# Side-chain changes in a nanobody directed at a bacterial cytoplasmic protein

The target was a bacterial cytoplasmic protein, or possibly one domain of it: MEQTTNKYGNQYLELAHKASSSHKTEILTTDLCGCFYCEQTFLPSEIEEWIEEKIGETAICPKCGIDSVLSSKFPITDKLFLDKMNKYWF

The starting nanobody, numbered sequentially rather than by an antibody scheme, was: QVQLQESGGGLVQAGGSLRLSCTTSGFTRISYVISWFRQAPGEEREFVGAIAKVGGKTDYADSVKGRFTISRDNAKNTFYLQMNSLKTEDTAVYYCAKADDYRILYDEDDYDYWGQGTQVTVSS

Backbone model:
Amino acid sequence: MEQTTNKYGNQYLELAHKASSSHKTEILTTDLCGCFYCEQTFLPSEIEEWIEEKIGETAICPKCGIDSVLSSKFPITDKLFLDKMNKYWF
Amino acid sequence: QVQLQESGGGLVQAGGSLRLSCTTSGFTRISYVISWFRQAPGEEREFVGAIAKVGGKTDYADSVKGRFTISRDNAKNTFYLQMNSLKTEDTAVYYCAKADDYRILYDEDDYDYWGQGTQVTVSS
Repeated sequence: MEQTTNKYGNQYLELAHKASSSHKTEILTTDLCGCFYCEQTFLPSEIEEWIEEKIGETAICPKCGIDSVLSSKFPITDKLFLDKMNKYWF
Repeated sequence: QVQLQESGGGLVQAGGSLRLSCTTSGFTRISYVISWFRQAPGEEREFVGAIAKVGGKTDYADSVKGRFTISRDNAKNTFYLQMNSLKTEDTAVYYCAKADDYRILYDEDDYDYWGQGTQVTVSS
């Protein structure tokens, strides 16, 4: 069997984190969002609050209120991905 | 503007206790880490302890574990450093600092915002 422990390595988890802020345009143009704190998914239209950054704006998760939102550019429907993000960052 | 202001420092006898406060304002991020550092005369600034806002994880320098506790009052936007069983080697200027990150960071260079510091003097 091929080694399966390499799916979503630390460098990828760090890349995803970098994409979780100052990302309003990306979030508003995606068809689904995910949160790596509460690990729920939701539509961009459900987002009610944004953080104004020096450059751009950062989404606040409408389910849990944490600024840990990703677009579907990342595998937000894969529970393994969200679990690894959660354990790595929280 | 992000601001942090320490208070509660002073002179205390060895074995005594003090509680320092770090009053915060201008925070926009939900996820951040608050830390305490200290600097004795002629020494480099050293990590004392930190708390991650989301998840509530804490960690402390070995020299203060079991004696110092970080807590917060969300209603007052204030973080506390409770210092018990104080020793003369705890004498230092204590700083609170903030980083916009999810996990505890131990290097002073990881922190973007700093208070002005409060003096703690422990006499024998």

All structures and binding effects described here were predicted, not measured.

## Round 1: R29G

Introduced into the starting design, which served as the first parent, R29G produced a large predicted loss in binding. In the binder's CDR1, R29 had rested against target I51 and formed salt bridges with target E53 and D67. The variant could not be placed reliably, but glycine has neither the reach nor the charge for these contacts, which probably explained the loss.

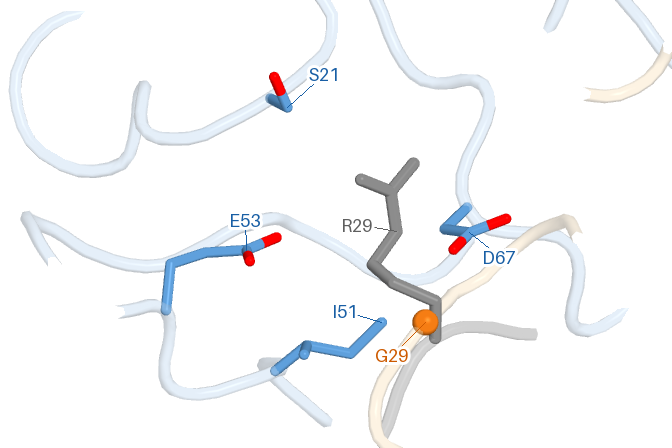
R29G laid onto the parent's pose near target S21, I51, E53 and D67, with the old side chain in gray, the new residue in orange and target residues in blue. Each close-up shows one of several predicted models, with close polar atoms joined by dashes; the description keeps to bonds found in a majority of the models.

## Round 2: I30S

The predicted effect of I30S was a decrease in binding, and the parent was kept. In CDR1, I30 had lain against target I66 and D67, with its backbone hydrogen-bonded to D67. The variant's pose was uncertain. Serine could in principle keep the backbone bond, so the missing hydrophobic bulk was the likelier cause.

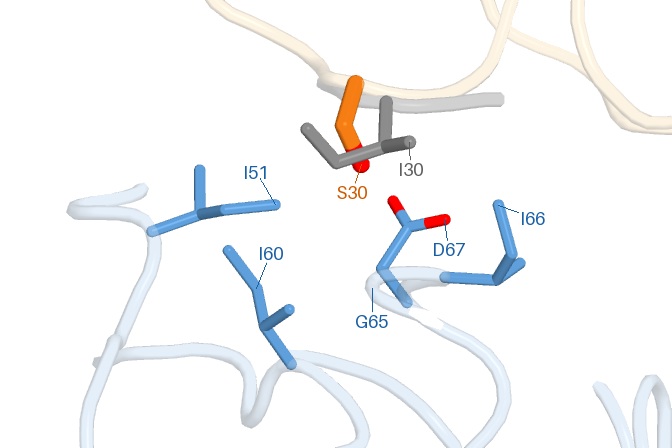
I30S beside target I51, I60, G65, I66 and D67.

## Round 3: Y102H

With Y102H, the nanobody was expected to bind better, and this variant became the parent. The CDR3 tyrosine had contacted target H17, F36, W89 and F90 and hydrogen-bonded to the backbone of target D67. Histidine preserved all of this and added a hydrogen bond to H17. Its smaller ring, able to donate or accept hydrogen bonds, apparently suited a site both aromatic and polar.

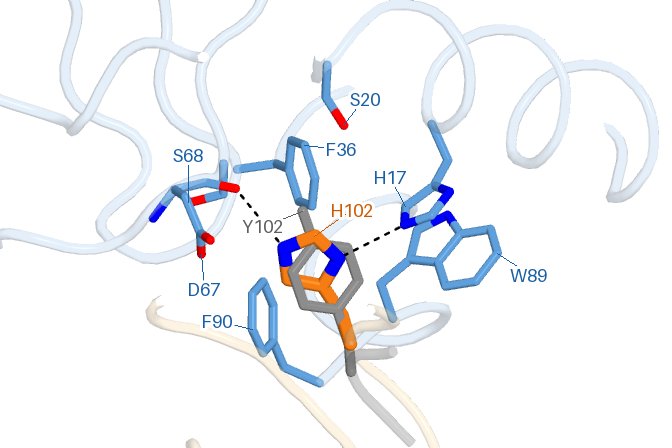
Y102H among target H17, F36, D67, W89 and F90.

## Round 4: S31Y+K57F

In the new parent, S31Y+K57F caused a steep loss in predicted binding and was discarded. Binder S31 had hydrogen-bonded to target D67 through both backbone and side chain, while K57 in CDR2 had bonded to the backbone of target F90. No dependable pose emerged. Tyrosine may have crowded D67, and phenylalanine cannot donate lysine's hydrogen bond, but the effects could not be separated.

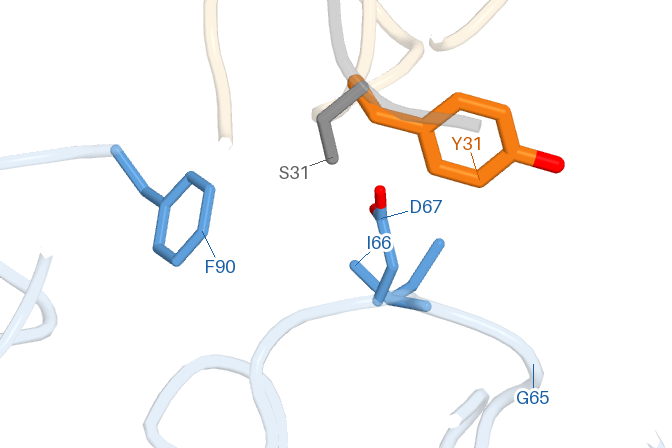
S31Y near target G65, I66, D67 and F90.

## Round 5: I30S+V54I

For I30S+V54I, the computed result was a large decrease in binding, so neither change was kept. Binder I30 had contacted target I66 and D67, and V54 in CDR2 had nestled against target Y37, I66 and F90. The variant's contacts were unresolved. I30S alone had cost less, hinting that isoleucine added a penalty, although that comparison involved a different parent.

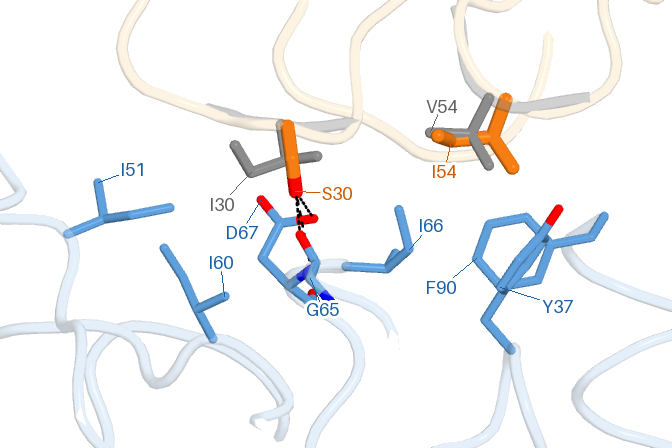
I30S+V54I with target Y37, I51, I66, D67 and F90.

## Round 6: S31G

Once S31G was made, the nanobody was predicted to bind far better, and the change was carried forward with Y102H. Glycine gave up the serine side chain's hydrogen bond to target D67 but kept the backbone bond.

Contacts also shifted in CDR3. Binder H102 gained packing and a further hydrogen bond with target D67 while ceasing to pack against target H17 and F36. Binder R103 gained a hydrogen bond to the backbone of target Y88 and lost a salt bridge with target E14. Removing the side chain may have let the loops settle more favorably around D67.

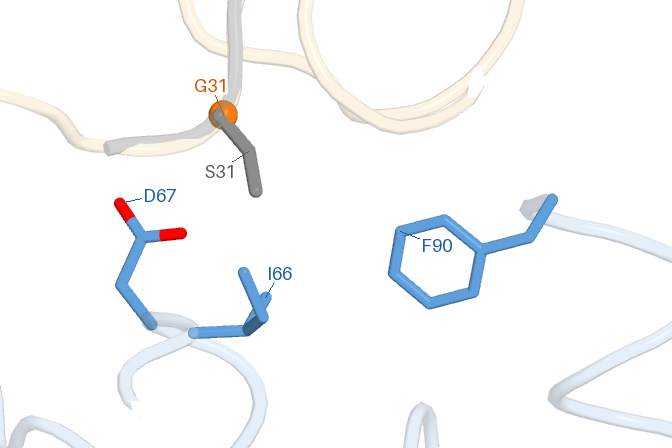
S31G beside target I66, D67 and F90.

## Round 7: D100Y

Placed in this parent, D100Y brought a large predicted loss in binding and was dropped. In CDR3, D100 had sat near the likewise negative target E53, so removing its charge might have seemed helpful. The contacts did not explain the loss, and the tyrosine variant could not be positioned with confidence.

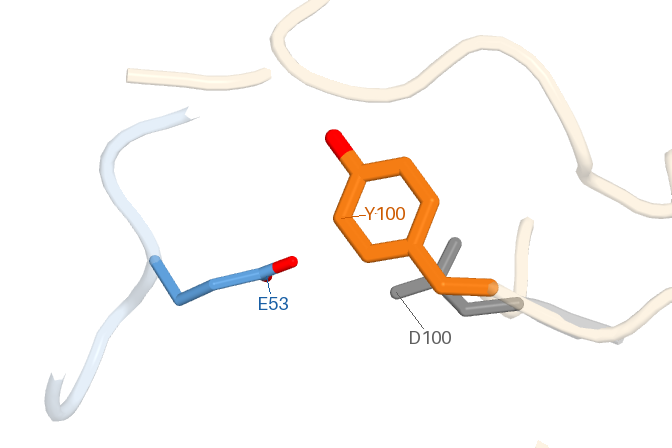
D100Y near target E53.

## Round 8: R103P

The modelled effect of R103P was a sharp decrease in binding, and the parent stood. In CDR3, R103 had lain against target Y88 and W89, hydrogen-bonded to the side chain and backbone of Y88, and shared a main-chain hydrogen bond with W89. Proline lacks both the long side chain and the backbone NH, and it restricts loop shape. Without a reliable pose, any of these could have been responsible.

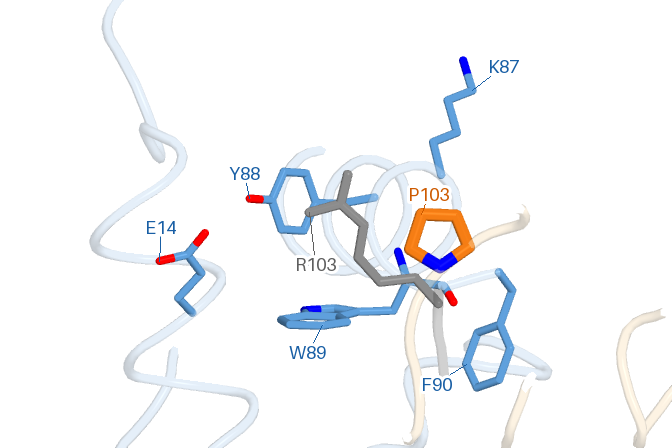
R103P with target E14, K87, Y88, W89 and F90.

## Round 9: R103I

With R103I, the nanobody was expected to bind far worse, so arginine was retained. The variant's placement was uncertain. Because isoleucine keeps the backbone NH, the result pointed to the side chain: a short, branched hydrocarbon apparently could not replace arginine's reach and polar, cationic tip beside target Y88 and W89.

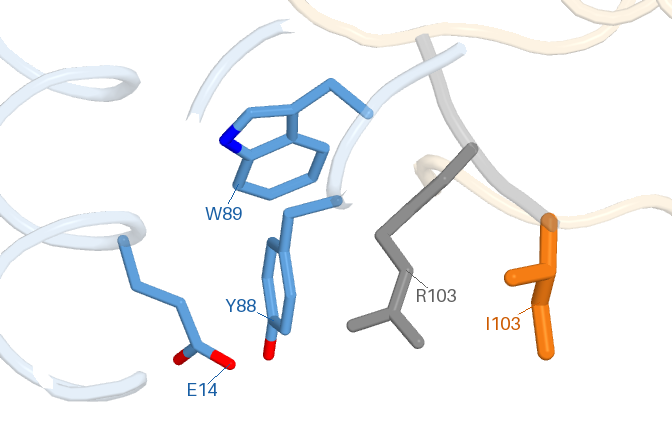
R103I beside target E14, Y88 and W89.

## Round 10: V54I+R103G

Introduced together, V54I+R103G produced a large loss in computed binding and were set aside. Glycine removed the side chain that had met target Y88 and W89, while isoleucine enlarged the one facing target Y37, I66 and F90. No trustworthy pose was obtained. The preceding rounds made the missing arginine a plausible cause, but neither change was isolated.

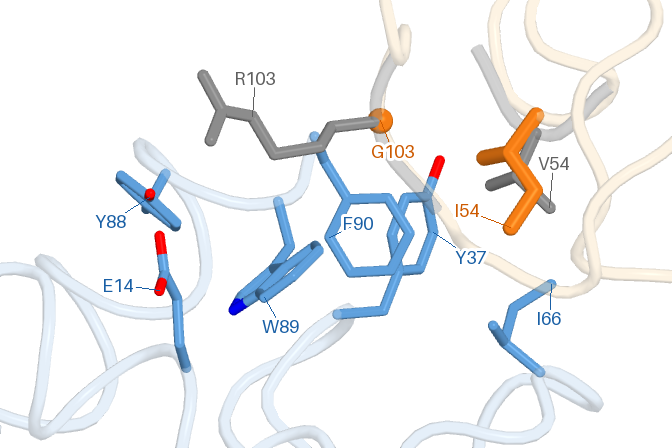
V54I+R103G laid onto the parent's pose, with target Y37, I66, Y88, W89 and F90.

## Round 11: I30Y

The predicted outcome of I30Y was a large decrease in binding, leaving the parent unchanged. It was unclear where the tyrosine would sit. Since the smaller serine had also fared poorly, the surface at target I66 and D67 seemed to favor a medium-sized aliphatic side chain over either a small polar group or a large ring.

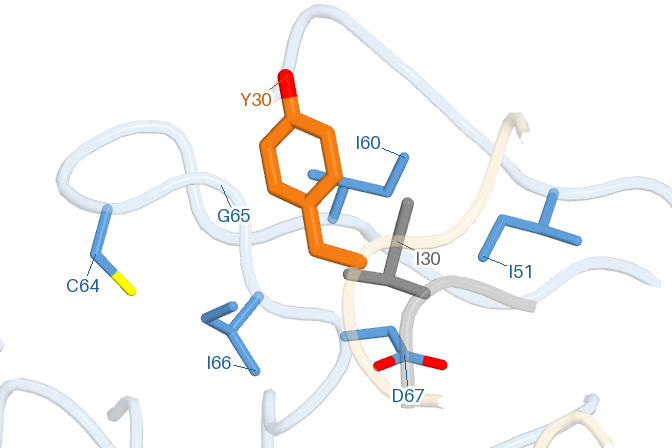
I30Y among target I51, I60, G65, I66 and D67.

## Round 12: K53S+G55K

Carrying K53S+G55K, the nanobody was predicted to bind better, and both CDR2 changes entered the parent. Binder position 53 made no persistent target contact as lysine or serine. Binder G55 had made none either, whereas K55 reached target Y37. Laying lysine's methylene chain against that ring may have helped, though an indirect contribution from K53S could not be excluded.

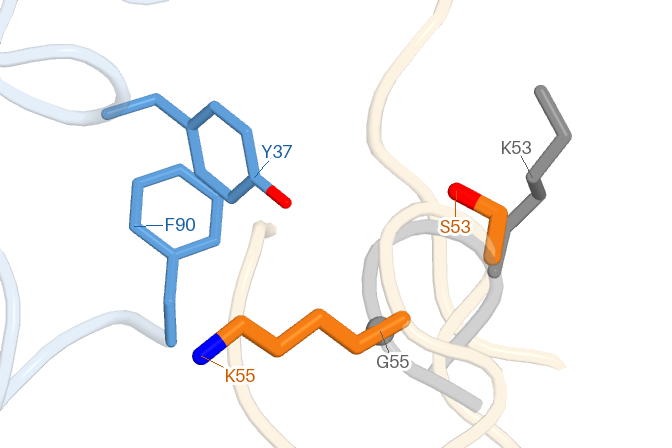
K53S+G55K near target Y37 and F90.

## Round 13: H102S

In the updated parent, H102S led to a large predicted loss in binding and was rejected. Binder H102 had hydrogen-bonded to target H17 and to the side chain and backbone of target D67, while fitting against D67, W89 and F90. The variant had no well-defined pose. Tyrosine and histidine had both spanned this site with a ring, and serine was probably too short to do so.

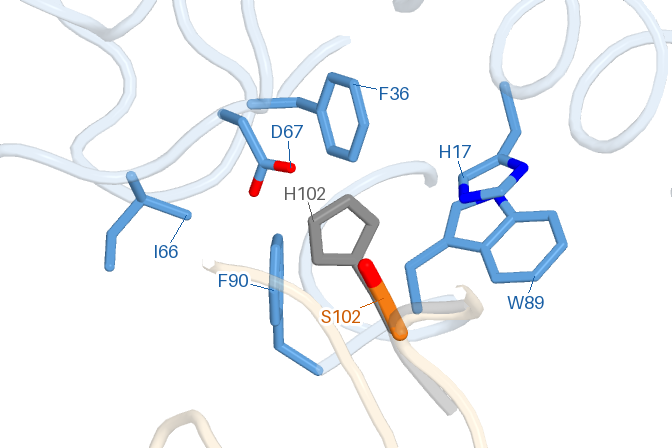
H102S among target H17, F36, D67, W89 and F90.

## Round 14: G31M+V54Y

For G31M+V54Y, modelled binding decreased greatly, and the pair was not adopted. Binder G31 had held target D67 through its backbone, and binder V54 had fitted against target Y37, I66 and F90. Both replacements added considerable bulk, so crowding was plausible, but the complex was too uncertain to locate it at either position.

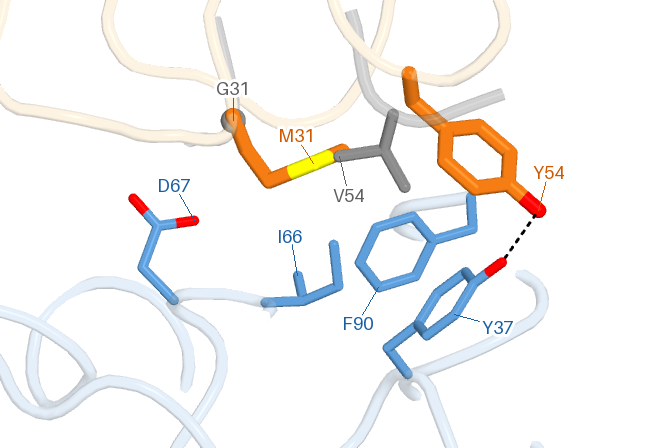
G31M+V54Y with target Y37, I66, D67 and F90.

## Round 15: D101N+L105V

With D101N+L105V, the nanobody was expected to bind better, and both CDR3 changes were carried forward. Binder residue 101 only grazed target H17 and W89, whether aspartate or asparagine, and binder residue 105 made no lasting contact in either form. The contacts did not account for the gain. Removing a negative charge or altering the loop's preferred shape might have contributed.

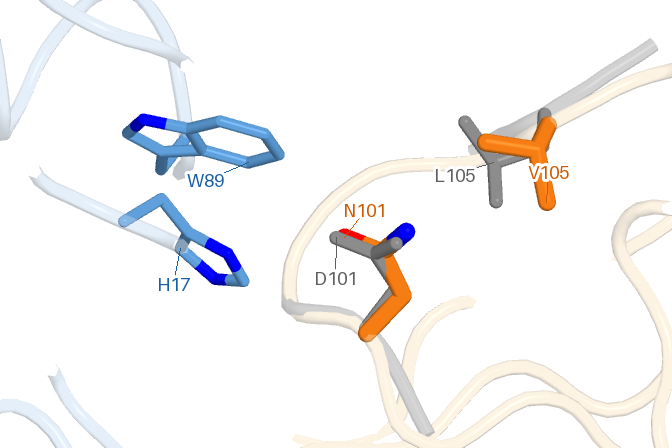
D101N+L105V near target H17 and W89.

## Round 16: V54I+R103P

Added to that parent, V54I+R103P produced a large predicted loss in binding and was discarded. Binder I54 kept valine's contacts with target Y37, I66 and F90. Binder R103, which in this parent simply lay against target Y88 and W89, gave way to a proline that met only W89.

Elsewhere, binder H102 lost its hydrogen bonds to target H17 and D67, while binder I30 gained contact with target I51 and I60. Proline, already unfavorable alone, may have displaced the neighboring histidine, although the share due to V54I remained unknown.

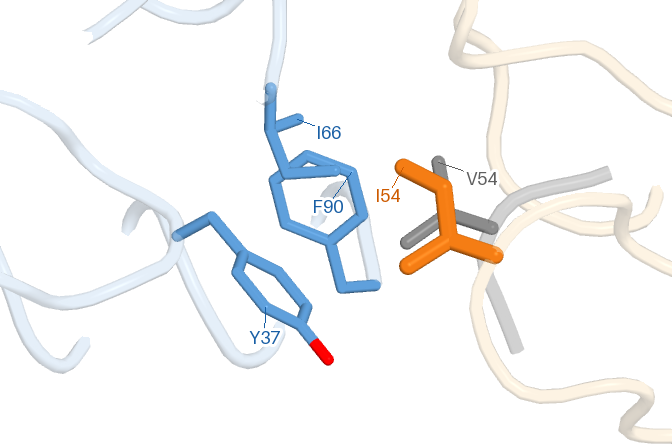
V54I against target Y37, I66 and F90.

## Round 17: I30H

The computed effect of I30H was a large decrease in binding, so isoleucine stayed. Histidine contacted target I60 and hydrogen-bonded to the backbone of target G65, but the packing against target I66 and D67 disappeared, as did the backbone bond to D67. The new contacts were apparently a poor exchange, consistent with a preference for an aliphatic residue here.

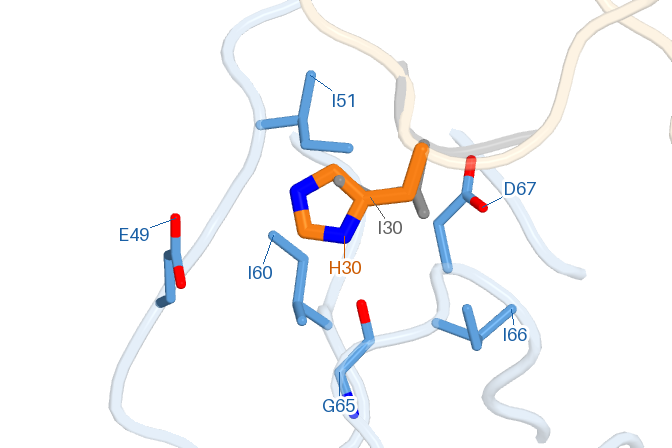
I30H among target I51, I60, G65, I66 and D67.

## Round 18: T28A+V54K

Given T28A+V54K, the nanobody was predicted to bind far worse, and the parent was retained. In CDR1, T28 had brushed target I51 and E52, whereas alanine brushed only I51. Binder K54 still contacted target Y37, I66 and F90. Burying a charge in that hydrophobic patch could have been costly even with the same neighbors, but neither change was tested alone.

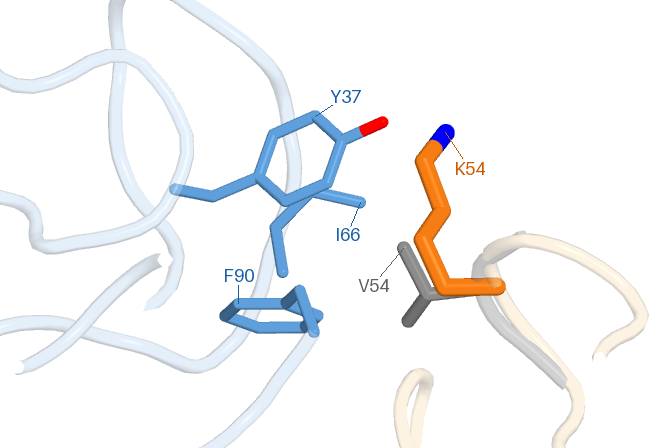
V54K against target Y37, I66 and F90.

## Round 19: K55M

Introduced into the parent, K55M left predicted binding about the same and was not adopted. Binder K55 by then rested against both Y37 and F90 of the target, and methionine did likewise. This suggested that a long, flexible side chain was sufficient here and that the positive charge mattered little.

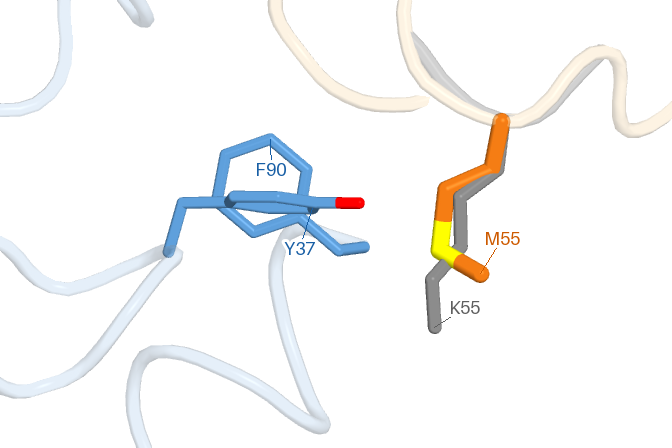
K55M beside target Y37 and F90.

## The design carrying S31G+K53S+G55K+D101N+Y102H+L105V

The best design overall was the parent established in round 15: QVQLQESGGGLVQAGGSLRLSCTTSGFTRIGYVISWFRQAPGEEREFVGAIASVKGKTDYADSVKGRFTISRDNAKNTFYLQMNSLKTEDTAVYYCAKADNHRIVYDEDDYDYWGQGTQVTVSS

It was predicted to bind far better than the starting nanobody, and its interface was modelled with confidence.

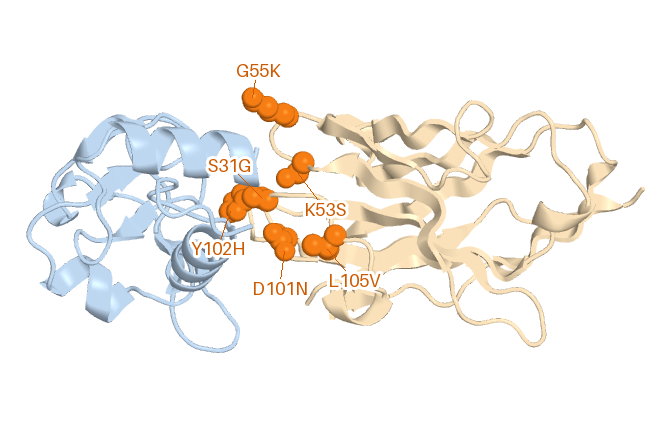
The whole final complex, with the target in pale blue, the binder in pale orange and side chains that differ from the start as orange spheres.

## What the predictions favored against this target

The predictions favored a binder that surrounded target D67. In CDR1, this meant arginine at 29 for salt bridges with target E53 and D67, isoleucine at 30 against target I66, and glycine at 31, with the backbones of the latter two bonding to D67. From CDR3, histidine at 102 linked that same aspartate to target H17, W89 and F90.

On the target's aromatic surfaces, the favored binder placed arginine at 103 along Y88 and W89, a compact valine at 54 against Y37, I66 and F90, and a long lysine or methionine at 55 over Y37 and F90. The case for valine was less direct, since it was only ever replaced alongside another change. K53S, D101N and L105V accompanied predicted gains without a clear role in contact.

The predictions argued against removing binder R29 or R103, putting serine or an aromatic ring at 30, shortening 102 to serine, or placing tyrosine at 100. More tentatively, because the evidence came from paired changes, they disfavored bulk at binder position 31, extra size or charge at 54, and phenylalanine at 57.